# Reading a nanobody's interface with aspartate kinase

The starting design is a 124-residue nanobody that sits against helices and adjoining loops of an aspartate kinase sequence from Bdelloidea. Every structure and every change in binding described here is predicted, not measured.

Target sequence: MAKSATLTLDLLKENFVICRLSPSSSLPSWAFTGPFYSITKTNDELSIITMDNNQLPKDIQCERNWKCFKLLGPFPFDITGVLTSVLNPLAKADVGILAISTFDTDYVMVKDNNLQVAIDVLKQHGHTINV

Starting nanobody: QVQLVESGGGLVQAGDSLTLSCAASGRTSSIYAMGWFRQHPGKEREFVASILRKVDIAYYADSVKGRFTISRDDVKNMVYLQMNSLKPEDTAVYYCAAVLPGGDILDVPYYAYWGQGTQVTVSS

Here is the predicted structure of the unmutated complex.
């Protein structure tokens, strides 16, 4: 693929959170919720992205109100420009993102109050958004 | 840090057109979007239109779609509201406003900078 891919993205209907726990924390049961979750541990933190739910402790550090686009894959590893074709239009429009890559594809998250702008920017770039 | 000055308000008859202008000065490179809001007598400010600073995408309240057009001139740091087919219901003080990244471009509380307003009066 050359310079700019055009893709189909699914908007997941759920609301997501990203939470920071101590790197020594046990994996909480509320993290394994919904159609998508991502758990990353480093020496500095235990980072959890998961569906917002009523089991989250009230006193943990979280950023709420994230929406998630799933890039419809799978993509061969030797293809280029897939993730950047989504991230670059959003960056040009000053839309903040989180991005998570998996074996098959990528997930790109935006805050809910930027969702309509994100959809319109991605459509203007030539992507198809399934809502 | 950002100053906004509206102009172009006035008294017109129903069916007339009017163009509002908003000049932005100061640290304008940080602006995410600019918009127009209006306040009817005794009411709260309501969204009219907004336009992103860096891409050509604009949003409109349902009550003005098809009649009003927002545009910008990046060289002059100007935003315009072309108001066609004006109705008495459009009578309000019109405010230019700017929002920083992360804010909701349709919603009053997210707009950090505001002009002083310009009166538009549409007689029947």
């Amino acid at each position: 693929m050359a310079k700019s891919a055009t893709l189909t993205l699914d908007l997941l209907k759920e609301n997501f959170v990203i939470c920071r726990l101590s790197p020594s924390s046990s994996l909480p049961s509320w993290a394994f919720t919904g159609p998508f979750y991502s758990i990353t541990k480093t020496n500095d933190e235990l980072s959890i992205i998961t569906m917002d739910n009523n089991q989250l402790p009230k006193d943990i550090q979280c950023e709420r109100n994230w929406k998630c686009f799933k890039l419809l894959g799978p993509f061969p590893f030797d293809i280029t420009g897939v993730l950047t074709s989504v991230l670059n239009p959003l960056a040009k429009a000053d839309v903040g993102i989180l991005a998570i890559s998996t074996f098959d594809t990528d997930y790109v998250m935006v805050k809910d109050n930027n969702l309509q702008v994100a959809i319109d920017v991605l459509k203007q770039h030539g992507h198809t958004i399934n809502v | 840090q950002v100053q906004l000055v509206e102009s172009g308000g006035g008294l017109v008859q129903a069916g007339d057109s009017l163009t509002l202008s908003c000049a932005a000065s100061g640290r304008t490179s940080s602006i995410y979007a600019m918009g127009w809001f209006r306040q009817h007598p005794g009411k709260e400010r309501e969204f009219v239109a907004s336009i992103l600073r860096k891409v050509d995408i604009a949003y409109y309240a349902d009550s003005v779609k098809g009649r009003f057009t927002i545009s910008r001139d990046d060289v002059k740091n100007m935003v315009y509201l072309q108001m066609n087919s004006l109705k008495p219901e459009d009578t309000a003080v019109y405010y230019c406003a700017a929002v920083l990244p992360g804010g909701d471009i349709l919603d009053v509380p997210y707009y950090a900078y505001w002009g002083q307003g310009t009166q538009v009066t549409v007689s029947s």

Numbering runs sequentially along each chain, without an antibody scheme. In the nanobody's CDR2, Lys54 forms a salt bridge with target Asp94, while Leu52, Ile57 and Tyr59 lie along the target helix spanning Val117 to Gln124. CDR1 contributes Tyr32, and CDR3 reaches target Asp94, Asn113 and Val117. All mutations are in the nanobody, and each variant is compared with the template it comes from, the best design so far.

## The edge of CDR3

Pro109 has no lasting target contact, and Tyr110 only grazes target Asn113. Would Pro109 to Glu with Tyr110 to His likely compromise the binder's hold? Unlikely; the hold is predicted to tighten, and this variant becomes the template. Glu109 still has no partner and His110 still grazes the same residue, so the contacts do not explain the gain.

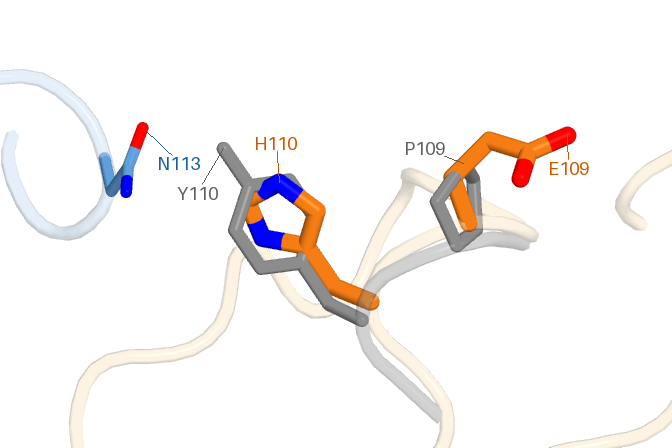
Tyr110 to His and Pro109 to Glu with target Asn113, showing old side chains in gray, new ones in orange and target residues in blue. The close-ups each come from a single predicted structure, whose polar contacts are dashed; only those that persist from model to model count as bonds in the text.

## CDR2 and the neighbouring loops

Val55 rests against target Lys92 and Ala93. Tyr59 lies on target Val117 and Asp120, hydrogen bonding to the latter. Would Val55 to Tyr with Tyr59 to Arg hurt the grip? Yes, predicted binding is far weaker. No reliable pose emerges, so crowding at 55 and the loss of a flat ring at 59 are only possible causes.

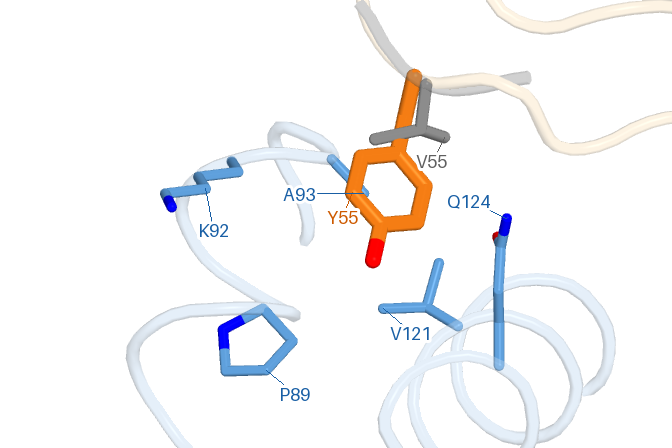
Val55 to Tyr, with target Pro89, Lys92, Ala93, Val121 and Gln124.

Val55 meets target Lys92 and Ala93, while Asp104 leans on target Asn113. What do Val55 to Gly and Asp104 to Glu do to complex formation? It is predicted to be strongly disfavoured, and the binder cannot be placed with confidence. Glycine may leave a gap and loosen CDR2, though the longer acid could also contribute.

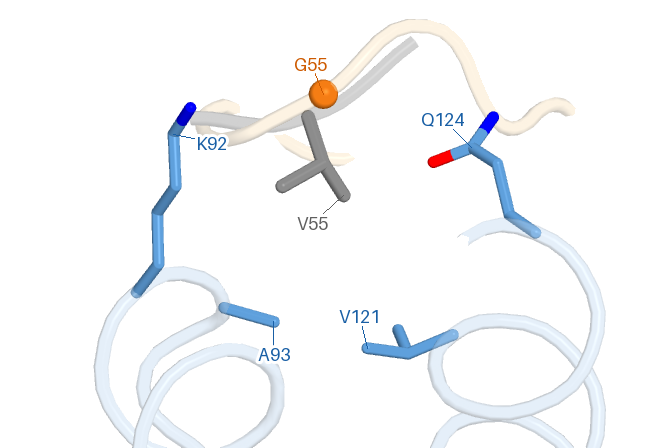
Val55 to Gly laid onto the template's pose, with target Lys92, Ala93, Val121 and Gln124.

Take Val55 and Tyr59 again, both on target helices, and add His110, which brushes target Asn113. Would Val55 to Met, Tyr59 to Arg and His110 to Leu disrupt binding? Yes, severely in the prediction, which yields no trustworthy pose. Valine's compact shape may matter, since even flexible, nonpolar methionine appears in a losing variant, but position 55 has not changed alone.

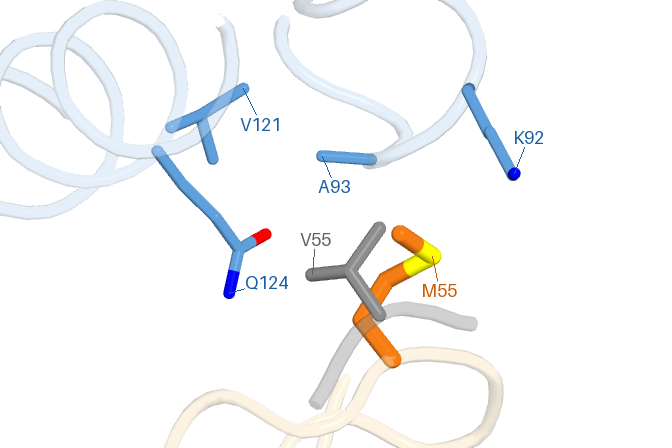
Val55 to Met laid onto the template's pose, with target Lys92, Ala93, Val121 and Gln124.

Tyr32 presses on target Asp94 and hydrogen bonds to target Asn114. Asp56 bonds through its backbone to target Gln124, and Ile57 nestles among target Asp120, Val121 and Gln124. Should you worry that Tyr32 to Val, Asp56 to Asn and Ile57 to Thr might wreck binding? Yes, it is predicted to worsen greatly. The pose is uncertain, but shrinking two packing side chains plausibly removes too much nonpolar surface.

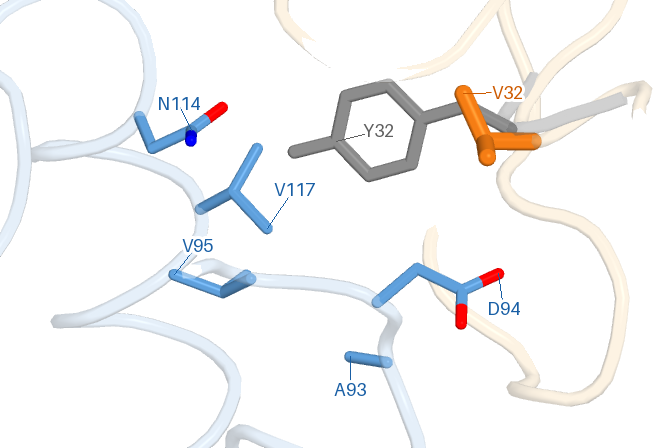
Tyr32 to Val laid onto the template's pose, with target Asp94, Val95, Asn114 and Val117.

## Around target Asp94, Asn113 and Val117

In the template, Pro101 just reaches target Asp94, and Asp104 rests on target Asn113. Do Pro101 to Tyr and Asp104 to Ser make a better or a worse binder? A much worse one is predicted, with no dependable pose. Proline restricts the backbone, so its removal may unsettle CDR3, although serine's share is unknown.

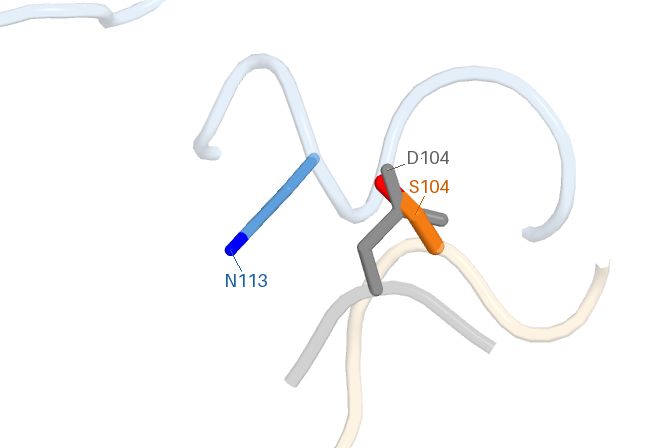
Asp104 to Ser, with target Asn113.

Tyr32 contacts target Asp94 and Asn114, Ile57 sits on the target helix, and the Gly102 backbone hydrogen bonds to target Asn113. Would Tyr32 to Arg, Ile57 to Val and Gly102 to Thr likely compromise the hold? Yes, a weaker hold is expected.

Arg32 keeps the old contacts and adds hydrogen bonds to the backbone of target Ala93 and Asp94, while Val57 keeps its neighbours. Thr102, however, loses the bond to the target. Leu52 and Asp104 also lose their packing, and Lys54 shifts its packing from target Asp94 to Lys92. The new hydrogen bonds apparently cannot repay these scattered losses.

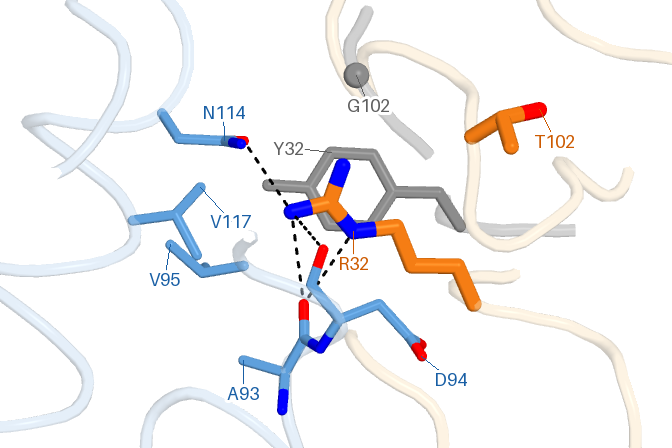
Tyr32 to Arg and Gly102 to Thr, with target Ala93, Asp94, Val95, Asn114 and Val117.

Gly103 skims target Asn114, and Ile105 sits against target Val117. Would Gly103 to Ala with Ile105 to Leu hurt the grip? Yes, modelled binding weakens. Ala103 lightly touches target Asn113 and Asn114, and Leu105 still meets the valine, so the contacts explain little. The loop may need glycine's freedom, or a side chain at 105 that branches close to the backbone.

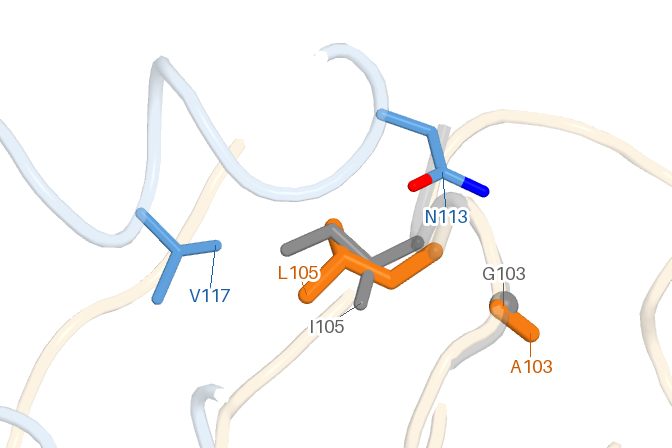
Ile105 to Leu and Gly103 to Ala, with target Asn113 and Val117.

Tyr32 lies on target Asp94 and bonds to target Asn114, while Ile105 covers target Val117. What would you predict for complex formation after Tyr32 to Phe and Ile105 to Val? It is predicted to be favoured, and both mutations join the template.

Phe32 gives up the hydrogen bond but fits against target Asp94, Val95, Asn114 and Val117. Val105 keeps its contact, and the Gly103 backbone gains a hydrogen bond to target Asn114. Removing a hydroxyl and trimming a branched side chain may let both loops settle around the target's valines, though neither mutation can take the credit alone.

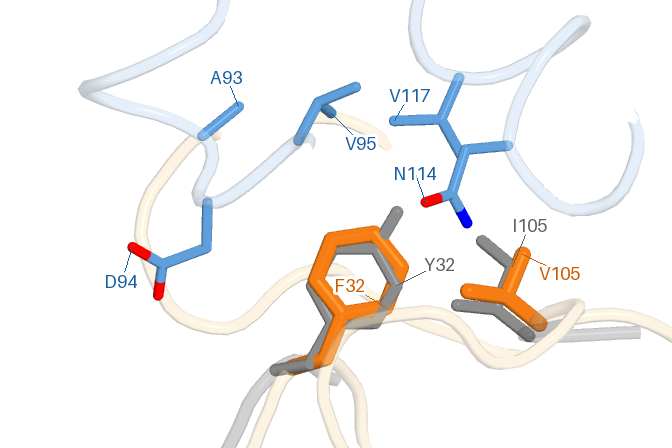
Tyr32 to Phe and Ile105 to Val, with target Asp94, Val95, Asn114 and Val117.

## CDR3 and the interface's surroundings

Ser29, Met34 and Asp107 make no consistent contact with the target. Would Ser29 to Asp, Met34 to Val and Asp107 to Lys disrupt binding? No, computed binding improves, and all three enter the template. The new residues also stay clear of the target, so any explanation, such as altered loop shape or charge distribution, is a guess.

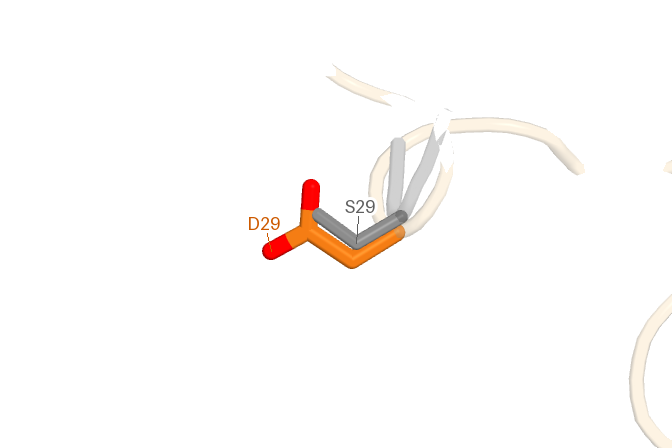
Ser29 to Asp, with no target residue close enough to draw.

Asp104 touches target Asn113, whereas Ala58 and Val108 have no regular partner. Is there reason to fear Ala58 to Thr, Asp104 to Asn and Val108 to Ala? No, predicted binding is about the same, and the template stays. Asn104 keeps the contact, suggesting that the negative charge is dispensable. Tyr59 picks up target Gln116 as Ile57 lets go of target Gln124.

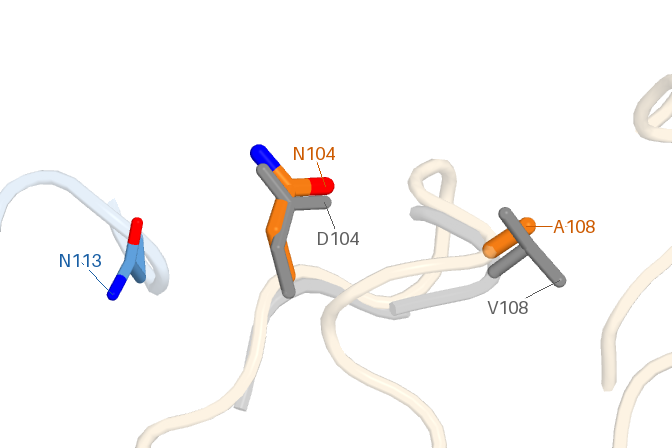
Asp104 to Asn and Val108 to Ala, with target Asn113.

Asp104 and Val105 rest on target Asn113 and Val117, respectively. Would you judge the binder better or worse with Asp104 to Lys and Val105 to Thr? It is predicted to be far worse. Lys104 keeps its partner, but Thr105 loses steady contact and Gly103 loses its bond to target Asn114. Threonine resembles valine in shape, yet its hydroxyl probably suits a nonpolar neighbour poorly. Lysine's length and charge may add to the cost.

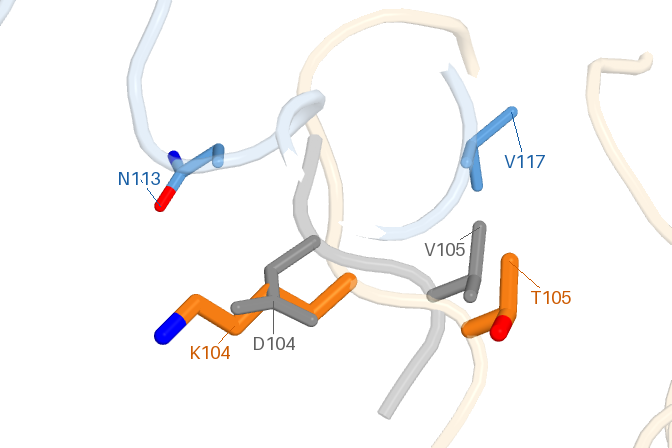
Asp104 to Lys and Val105 to Thr, with target Asn113 and Val117.

The backbones of Asp56 and Gly102 bond to target Gln124 and Asn113, respectively, and Pro101 grazes target Asp94. Would Asp56 to Arg, Pro101 to Tyr and Gly102 to Asn likely compromise the hold? Yes, a large loss is predicted.

Arg56 and Tyr101 preserve the old contacts, but Asn102 loses its bond and merely brushes target Asn114. Target Asn113 instead forms a backbone-to-backbone bond with binder Asp104 and meets binder His110. This suggests a less favourable arrangement of CDR3, although the charge reversal at 56 may also matter.

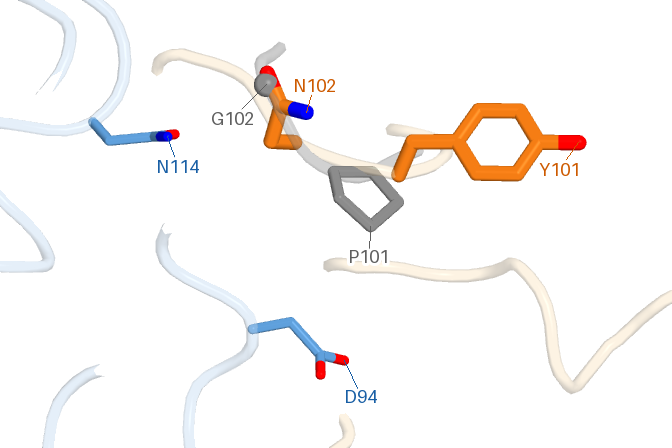
Gly102 to Asn and Pro101 to Tyr, with target Asp94 and Asn114.

Arg53 has no stable target contact, and Asp104 lies against target Asn113. Would Arg53 to Lys with Asp104 to Asn hurt the grip? No, binding is expected to hold steady, and the template is unchanged. Lys53 stays off the target, and Asn104 again keeps the contact, probably because it closely matches aspartate in size.

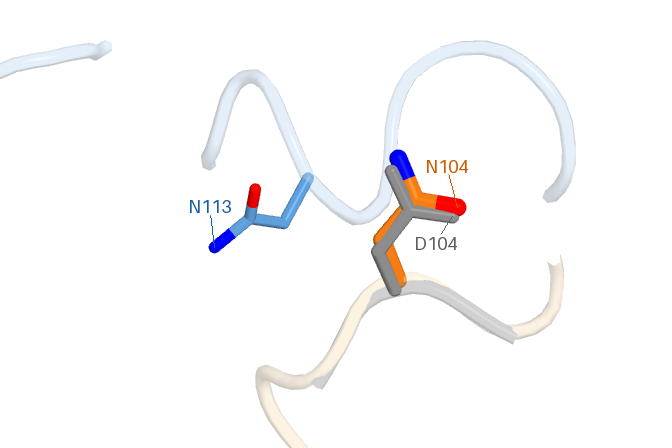
Asp104 to Asn, with target Asn113.

Neither Thr28 nor Val108 holds a contact with the target. How do Thr28 to Ile and Val108 to Ala affect complex formation? They are predicted to leave it essentially unaffected, and neither is carried forward. The replacements gain no contacts, which fits their tolerance.

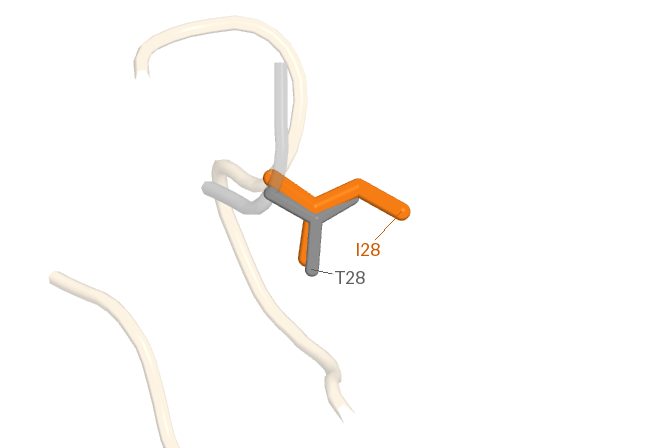
Thr28 to Ile, with no target residue near enough to show.

## The interface as a whole

The best design carries Ser29 to Asp, Tyr32 to Phe, Met34 to Val, Ile105 to Val, Asp107 to Lys, Pro109 to Glu and Tyr110 to His. It is predicted to bind far better than the starting nanobody, with a confidently modelled interface.

Final nanobody: QVQLVESGGGLVQAGDSLTLSCAASGRTDSIFAVGWFRQHPGKEREFVASILRKVDIAYYADSVKGRFTISRDDVKNMVYLQMNSLKPEDTAVYYCAAVLPGGDVLKVEHYAYWGQGTQVTVSS

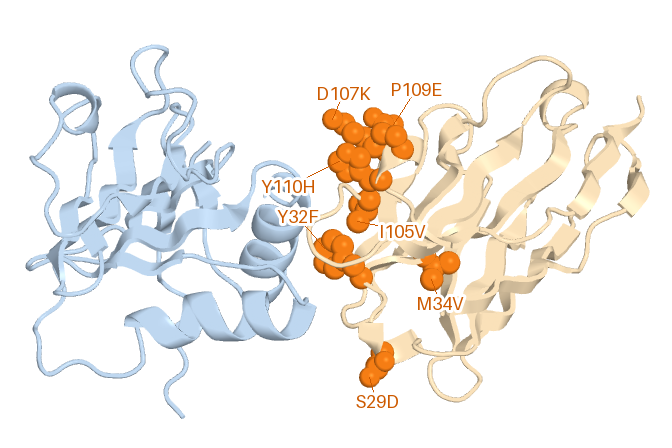
The final complex, with the target in pale blue, the binder in pale orange and side chains that differ from the start as orange spheres.

The predictions favour nonpolar cover around target Val117, supplied by the binder's aromatic Phe32 and small, branched Val105, alongside Leu52 and Tyr59. They also favour keeping CDR2's contacts: positive Lys54 at target Asp94, compact Val55 at target Lys92 and Ala93, hydrophobic Ile57 on the helix, and the Tyr59 hydrogen bond to target Asp120. In CDR3, Gly102 and Gly103 offer backbone bonds to target Asn113 and Asn114, while binder position 104 accepts Asp or Asn.

Predicted binding falls in variants that replace Val55, Ile57, Tyr59, Pro101 or either glycine, that put Val or Arg at 32, or that put Leu or Thr at 105. Because these mutations come in combinations, each warning is provisional. Positions outside the contact surface appear more forgiving, and changes there can still improve predicted binding.